# Binding a loop and strand of an NfeD-like domain

An arginine sits beside a phenylalanine in a loop of the target, an NfeD-like C-terminal domain-containing protein from a Deltaproteobacteria bacterium. The binder is an antibody Fv facing this loop and a nearby strand.

Target sequence: MAIFESLANSLKVLAVGDRVKVTLRPEIGRFPNPMEGQITQKDDSGSFSLKTEHGIIRVSAGDILSITRLTVA

Starting Fv: VH: EVQLVESGGGLMRPGGSLKLSCAASGFTFGNHYPSWVRQTPEKRLEWVAYIYWRHSVMYYADTEKGRFTISRDNAKNTLYLQLSSLKIEDTAMYYCVREEKKEKDIFYWGQGTSVTVSS VL: DIKMTQSPSSMYASLGERVTFTCKASQDIENKLSWFQQRPGKSPKTLIYRAASLKDGVPSRFSGSGSGQDYSLTISSLEYEDMGVYFCLQDKPIPYTFGGGTKLELK

The two are predicted to dock like this:
């Protein structure tokens, strides 16, 4: 089950190890959009790293239109 | 004329750290995705990392396992790659690469800077 | 990840000869393919982009062709300066991946 949360609330409650679906701002090309992966690092600035099947992508709150925690299948 | 000049390479022991630089001229990075690509001694090419300059969204190849950090300095028009926990398999020529943002997708390569990791 | 397979891995050819290199993708890459030339001791430079478009300043003896999974680079009449290694790159999905290269040497 996918859960939609507000961006500010989602960023506060997401933790390392969570699987997420991230939608990036449309002007950010050359990255999968939307993308799925597991959070592997999160810092106090609101930036985090996402381990995807294609590599590691680092983003910040300003890059994101939406983020949703994914449930285990 | 677009120019990319890499520097900062050298001879290192395993476990060491090194910061590579790529100074750019003839264009602004703006909406570009400047990248680091390395060429191993066996001549294989591998995409290492890239960054969307405007927003600092970053991609890293899985093979470096979180040991590398790409960054930029907008005022200096300079791209960086911080290499940490170096391994012998990181031995390579490191190239700065930029693509044209138009649909043409033309890639421009710097001259490269050599990194050798040996005991 | 998309695997790019270049053939042959190396070849010898004579001045004036027509040579063709191939690059096969493990899936359709929709012509999102570049060809690079790397002369001995130099960095790569772009010859062809989007499978068949010749970069400005590249001699017209170079041409690219193909679609889908199968792509080729042709040198219509080999010159001494064409010695080096030729690489293909796909940039359809990340991770972008290179072929293993084709080394061209003169007889």
């Amino acid at each position: 089950m996918a859960i939609f949360e507000s961006l500010a609330n989602s960023l506060k409650v997401l933790a390392v190890g969570d699987r997420v679906k991230v939608t990036l701002r449309p002007e950010i090309g050359r990255f999968p959009n939307p993308m799925e992966g597991q959070i592997t690092q999160k810092d106090d600035s609101g930036s985090f790293s996402l381990k995807t099947e294609h590599g590691i992508i680092r983003v910040s709150a300003g890059d994101i239109l939406s983020i949703t925690r994914l449930t285990v299948a | 004329e677009v120019q990319l000049v890499e520097s900062g390479g050298g001879l290192m022991r395993p476990g060491g750290s090194l910061k590579l630089s790529c100074a750019a001229s003839g264009f602004t990075f703006g909406n570009h995705y400047p990248s680091w690509v390395r060429q191993t001694p066996e001549k294989r090419l591998e995409w290492v990392a890239y960054i969307y300059w405007r927003h600092s969204v970053m991609y890293y190849a899985d093979t470096e396992k979180g040991r590398f950090t790409i960054s930029r300095d907008n005022a200096k028009n300079t791209l960086y790659l911080q290499l940490s926990s170096l391994k012998i398999e990181d031995t390579a020529m490191y190239y700065c690469v930029r693509e044209e943002k138009k649909e043409k997708d033309i890639f421009y390569w710097g001259q490269g800077t050599s990194v050798t990791v040996s005991s | 990840d998309i695997k790019m397979t270049q053939s042959p891995s190396s070849m010898y050819a004579s001045l004036g000869e027509r040579v063709t290199f191939t690059c096969k993708a493990s899936q359709d890459i929709e012509n999102k393919l570049s060809w690079f030339q790397q002369r001995p001791g130099k960095s790569p430079k772009t010859l062809i982009y989007r499978a068949a478009s010749l970069k400005d300043g590249v001699p017209s003896r170079f041409s690219g062709s193909g679609s889908g999974q199968d792509y080729s680079l042709t040198i219509s009449s080999l010159e001494y300066e064409d010695m080096g290694v030729y690489f293909c790159l796909q940039d359809k999905p990340i991770p972008y991946t290179f072929g293993g290269g084709t080394k061209l040497e003169l007889k």

Binder residues are marked HC (heavy chain) or LC (light chain), unmarked residues are the target's, and numbering is sequential along each chain. All structures and binding effects here are computed estimates, untested by experiment.

## The rim of the arginine loop

What does HC Y33E/H55R with LC D91N/I94R do? HC Y33 lies against G29, R30 and F31, and LC I94 against P32 and H54. HC H55 only grazes the target, and LC D91 has no lasting contact.

Result: The candidate is far less likely to bind, by the model, so the start remains the running best. No reliable pose emerges to explain why.

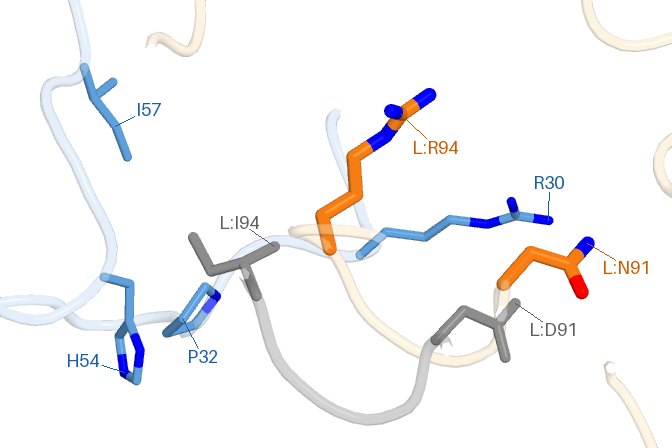
LC D91N/I94R near target R30, P32 and H54, with old side chains gray, new ones orange and target residues blue. Dashes in these pictures mark polar contacts in a single prediction; only those that persist from model to model count as bonds in the text.

How does HC Y52R/M58Y/E99D with LC D91W fare? HC Y52 touches I28, HC M58 pairs backbones with R58, and HC E99 forms a salt bridge with R30.

Result: These swaps are predicted to impair binding severely and are dropped. The Fv's placement is too uncertain to suggest a cause.

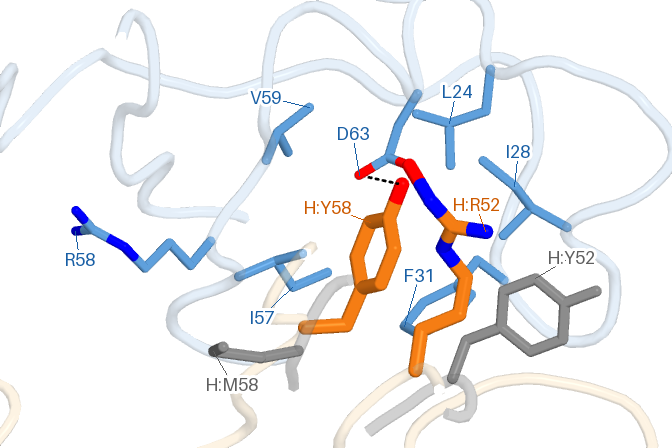
HC Y52R/M58Y with target I28, F31 and R58.

What about HC Y33L/E99I? The tyrosine hydrogen-bonds to the G29 backbone, while the glutamate offsets R30's charge.

Result: The pair is expected to hurt binding and is not kept. Both new side chains touch R30, but those polar bonds vanish. Greasy contact may be a poor substitute beside a charged group.

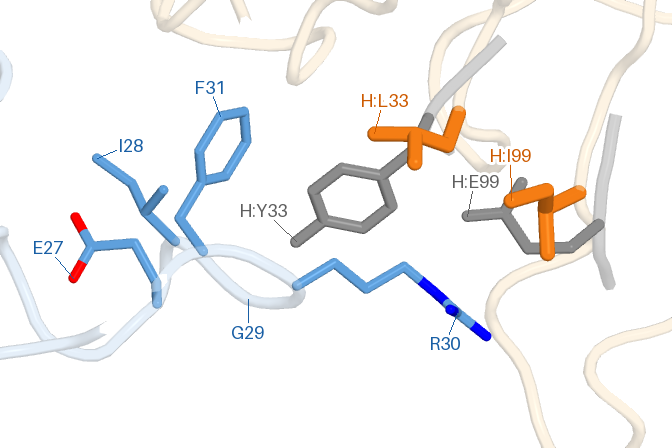
HC Y33L/E99I beside target G29, R30 and F31.

## Between the phenylalanine and the strand

What follows from HC Y52F/Y59R? HC Y52 rests on I28, while HC Y59 touches F31 and G55 and hydrogen-bonds to the H54 backbone.

Result: The change is computed to be strongly unfavorable and is discarded. Without a dependable pose, the reason stays open.

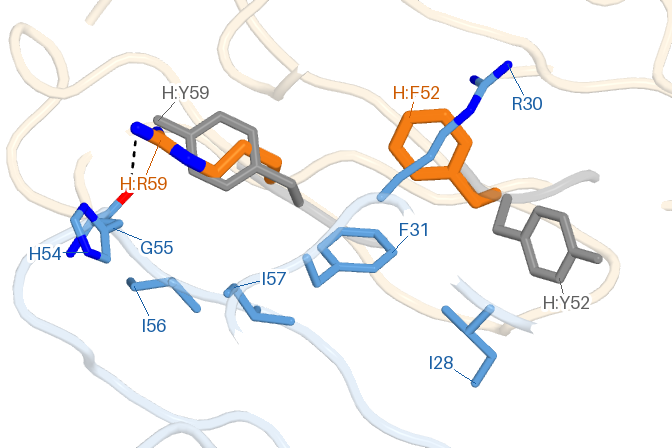
HC Y52F/Y59R with target I28, F31 and H54.

How does HC Y59M with LC D91Y/Y96T compare? HC Y59 spans F31 and the H54 backbone, LC Y96 touches and hydrogen-bonds to R30, and LC D91 lacks a steady partner.

Result: Binding is less likely, by the model, and the start stays. Methionine keeps contact with F31 but lacks tyrosine's bond to H54, and LC T96 bonds to R30 without packing against it. Either loss could contribute.

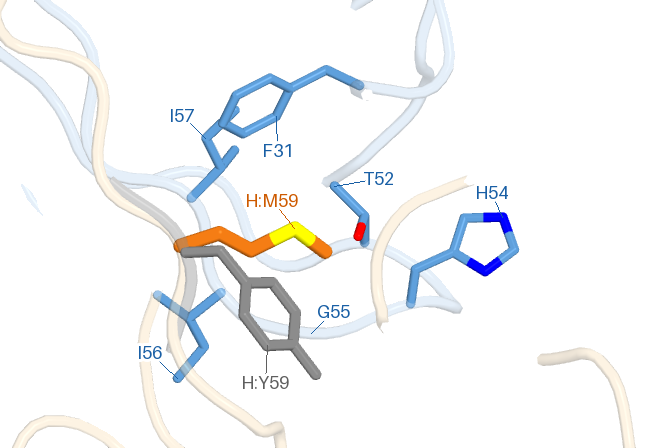
HC Y59M beside target F31, H54 and G55.

What happens with HC S56N/V57L/D105S and LC Y96F? HC V57 touches I28, F31 and D63, and LC Y96 bonds to R30. HC S56 skims R58, while HC D105 makes no stable contact.

Result: This candidate is predicted to improve binding and becomes the running best. HC L57 reaches V59, and LC F96 still lies against R30. HC Y50 gains a hydrogen bond to R30 and HC Y52 meets F31, while HC Y33 releases G29 and R30. Fuller hydrophobic packing may explain the gain, though no swap is isolated.

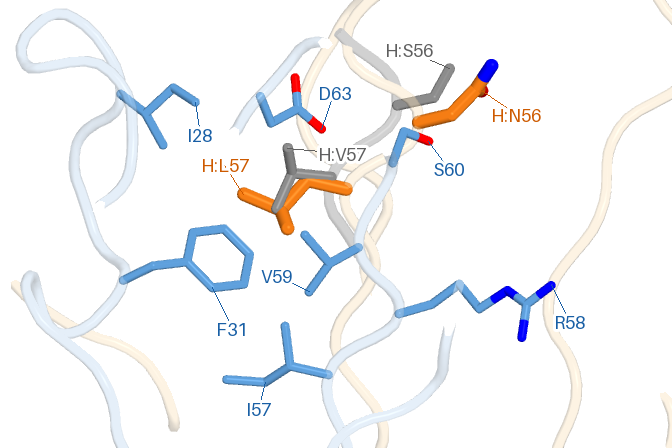
HC S56N/V57L among target I28, F31, R58 and V59.

What comes of HC Y50L/L57Y/M58W/Y59L? Both tyrosines and the leucine contact F31, and the methionine pairs backbones with R58.

Result: The set is expected to hurt binding greatly and is rejected. Packing on F31 fades, and the backbone bonds to R58 and I56 disappear, suggesting that the binder slips off the strand.

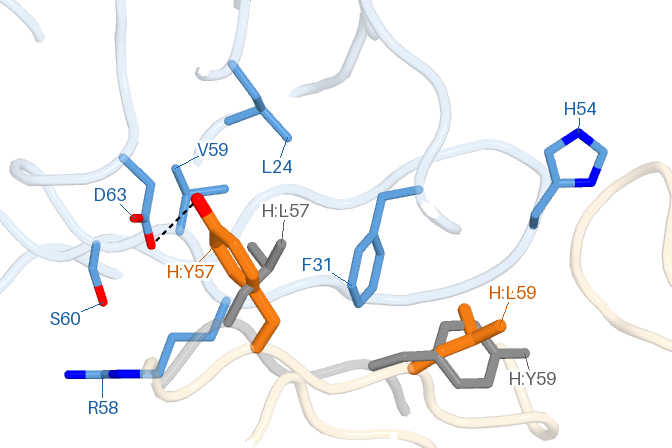
HC L57Y/Y59L near target F31, H54 and D63.

## The flanks of the loop

What is the effect of LC P93I/I94L? The proline brushes R30, while the isoleucine pairs backbones with R30 and touches F31, P32 and I57.

Result: Computed to be favorable, both swaps join the running best. LC I93 meets P32, and LC L94 keeps the backbone bond while resting on R30 and F31. HC D62 also regains a salt bridge with K51. A closer fit to the loop plausibly outweighs some lost HC contacts there.

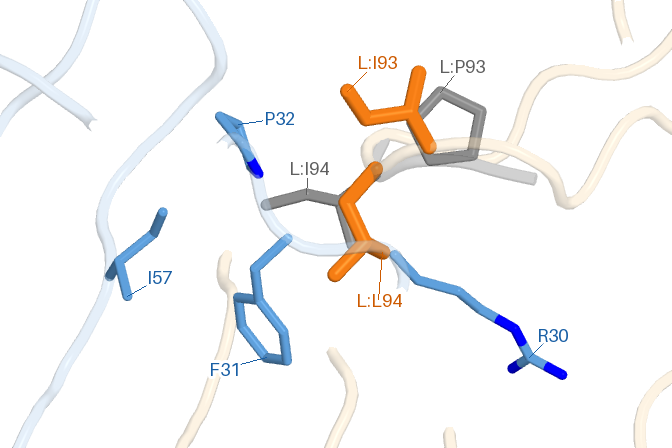
LC P93I/I94L beside target R30, F31 and P32.

Where does HC T28N/Y33H/H55R lead? HC H55 now touches D63, whereas HC T28 and HC Y33 have no persistent contacts.

Result: The candidate is more likely to bind, by the model, and becomes the running best. HC R55 forms salt bridges with E27 and D63, touches I28 and hydrogen-bonds to the G62 backbone. A long, positive side chain seems suited to this acidic patch, although the other swaps, still out of contact, could act indirectly.

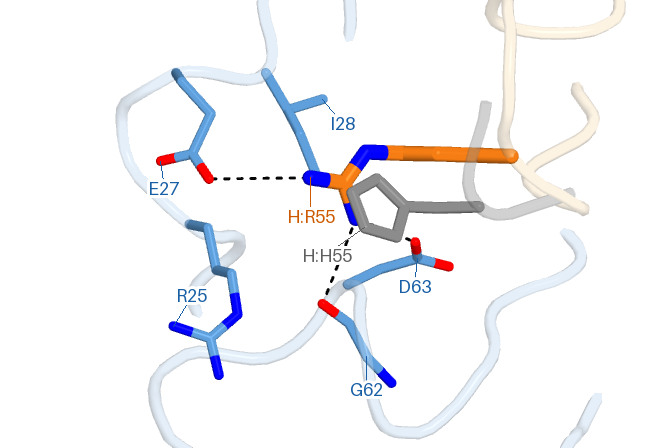
HC H55R with target E27, I28, G62 and D63.

What does HC S105Y with LC L94W bring? The serine grazes R30, and the leucine lies against R30 and F31.

Result: The pair is predicted to impair binding and is set aside. Tryptophan keeps leucine's contacts, and tyrosine finds no steady partner. HC contacts with E27, I28 and D63 thin out, so the added bulk may shift the Fv.

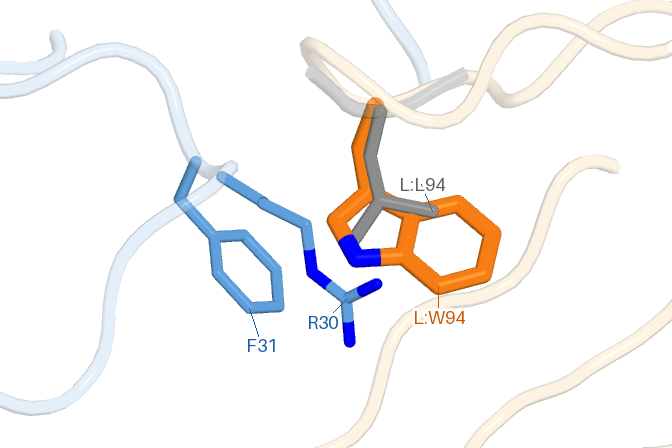
LC L94W beside target R30 and F31.

How does the interface take HC N56E/L57I/E99D with LC I93L? HC N56 skims R58, S60 and D63, and HC L57 touches I28, F31, V59 and D63. HC E99 pairs with R30, while LC I93 covers F31 and P32.

Result: These swaps are computed to be unfavorable, leaving the running best unchanged. The salt bridge survives and HC I57 adds L24 and target I57, while LC L93 loses F31. The contacts offer no clear explanation.

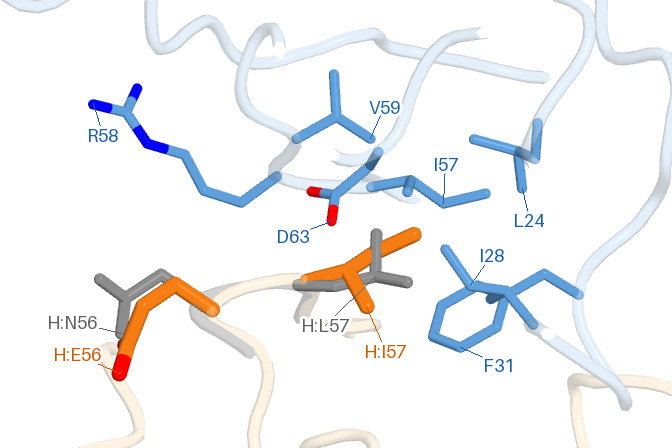
HC N56E/L57I among target I28, F31, R58 and D63.

## The side chains around R30 and F31

What if HC Y52Q/Y59L accompanies LC L94F/F96Y? HC Y52 and HC Y59 touch F31 and bond to the E27 and H54 backbones, respectively. Both LC residues contact R30.

Result: Binding becomes much less likely, by the model, and the candidate is dropped. HC Q52 bonds to the I28 backbone instead, HC L59 lacks the H54 bond, and LC F94 loses backbone pairing with R30. Together, these changes probably loosen the grip.

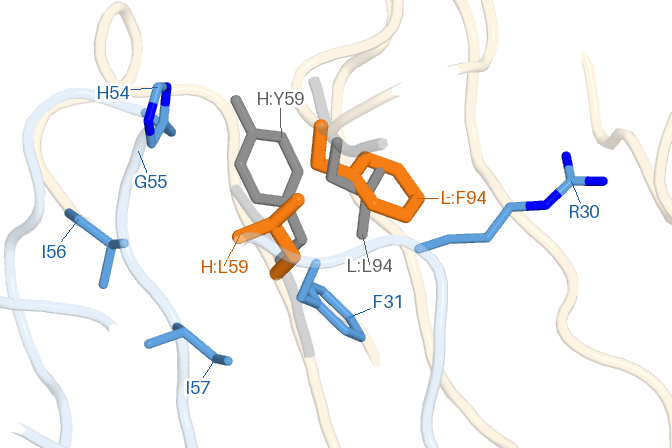
HC Y59L and LC L94F near target R30, F31 and H54.

And HC L57E/Y59R/E99I with LC I93A? HC E99 pairs with R30, and the other original residues all touch F31.

Result: The combination is expected to hurt binding badly and goes no further. No trustworthy pose forms, but placing charges around F31 while removing an R30 partner could be costly.

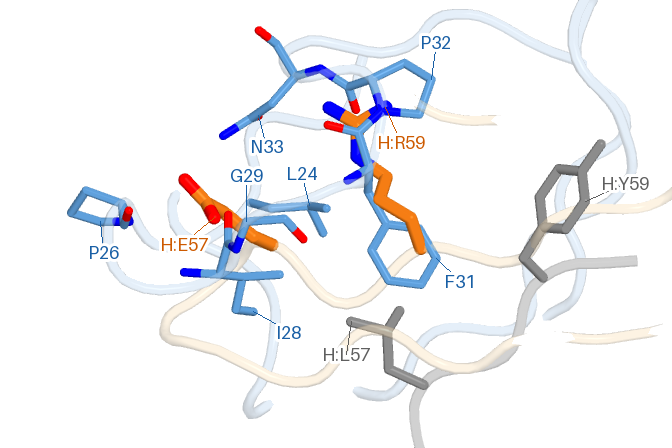
HC L57E/Y59R laid onto the earlier design's pose, with target I28, F31 and P32.

What changes with HC Y50W and LC F96G? The tyrosine rests on F31, the phenylalanine on R30.

Result: The pair is computed to be highly unfavorable, so the running best stands. Tryptophan still touches F31, but glycine loses contact, HC Y52 leaves F31, and HC E103 stops packing against R30. A cavity, crowding or both may be responsible.

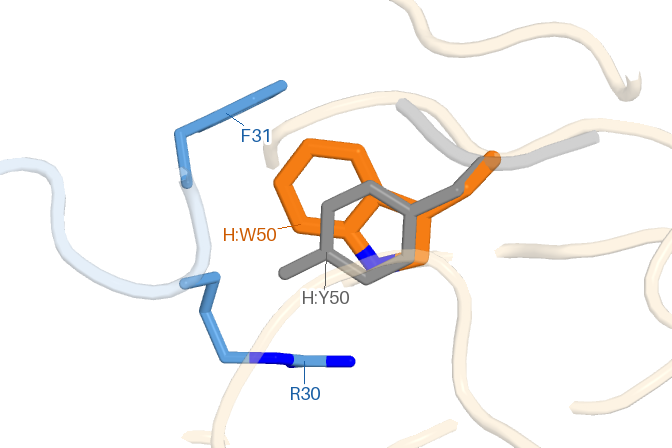
HC Y50W beside target R30 and F31.

How does HC Y52R/K104G/S105A with LC D91L perform? HC Y52 contacts E27, I28 and F31, while HC K104 and HC S105 brush R30. LC D91 now forms a salt bridge with R30.

Result: The swaps are predicted to impair binding and are not adopted. HC R52 bonds to the I28 and G29 backbones but misses F31. LC L91 cannot pair with R30's charge, and HC R55 loses its E27 bridge. Weaker charge pairing and ring packing may both matter.

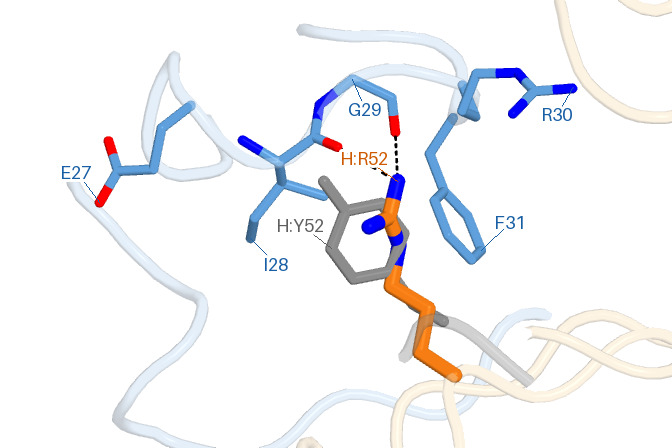
HC Y52R with target E27, I28, G29 and F31.

## The whole interface

The overall best carries HC T28N/Y33H/H55R/S56N/V57L/D105S and LC P93I/I94L/Y96F. Its interface is confidently modeled, and it is predicted to be far more likely to bind than the start.

Final Fv: VH: EVQLVESGGGLMRPGGSLKLSCAASGFNFGNHHPSWVRQTPEKRLEWVAYIYWRRNLMYYADTEKGRFTISRDNAKNTLYLQLSSLKIEDTAMYYCVREEKKEKSIFYWGQGTSVTVSS VL: DIKMTQSPSSMYASLGERVTFTCKASQDIENKLSWFQQRPGKSPKTLIYRAASLKDGVPSRFSGSGSGQDYSLTISSLEYEDMGVYFCLQDKILPFTFGGGTKLELK

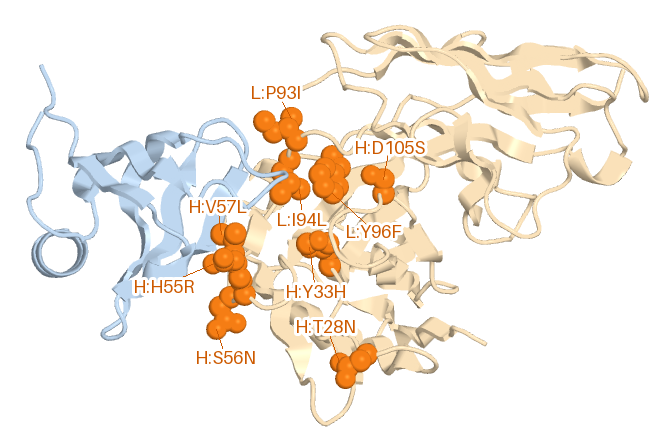
The final complex, with the target pale blue, the binder pale orange and side chains that differ from the start as orange spheres.

The predictions favor acidic partners for R30 at HC E99 and LC D91, with the LC F96 ring alongside. Around F31 they favor tyrosines at HC 50, 52 and 59, plus aliphatic side chains at HC L57, LC I93 and LC L94. The preferred design also bridges E27 and D63 with HC R55, and pairs the backbones of HC M58, HC Y60 and LC L94 with R58, I56 and R30, respectively.

Because every candidate combines swaps, single-position lessons remain inferences. The predictions argue against putting charges in the F31 cluster, replacing its tyrosines, stripping R30 of acidic partners, or placing bulky aromatics at HC 57 or LC 94.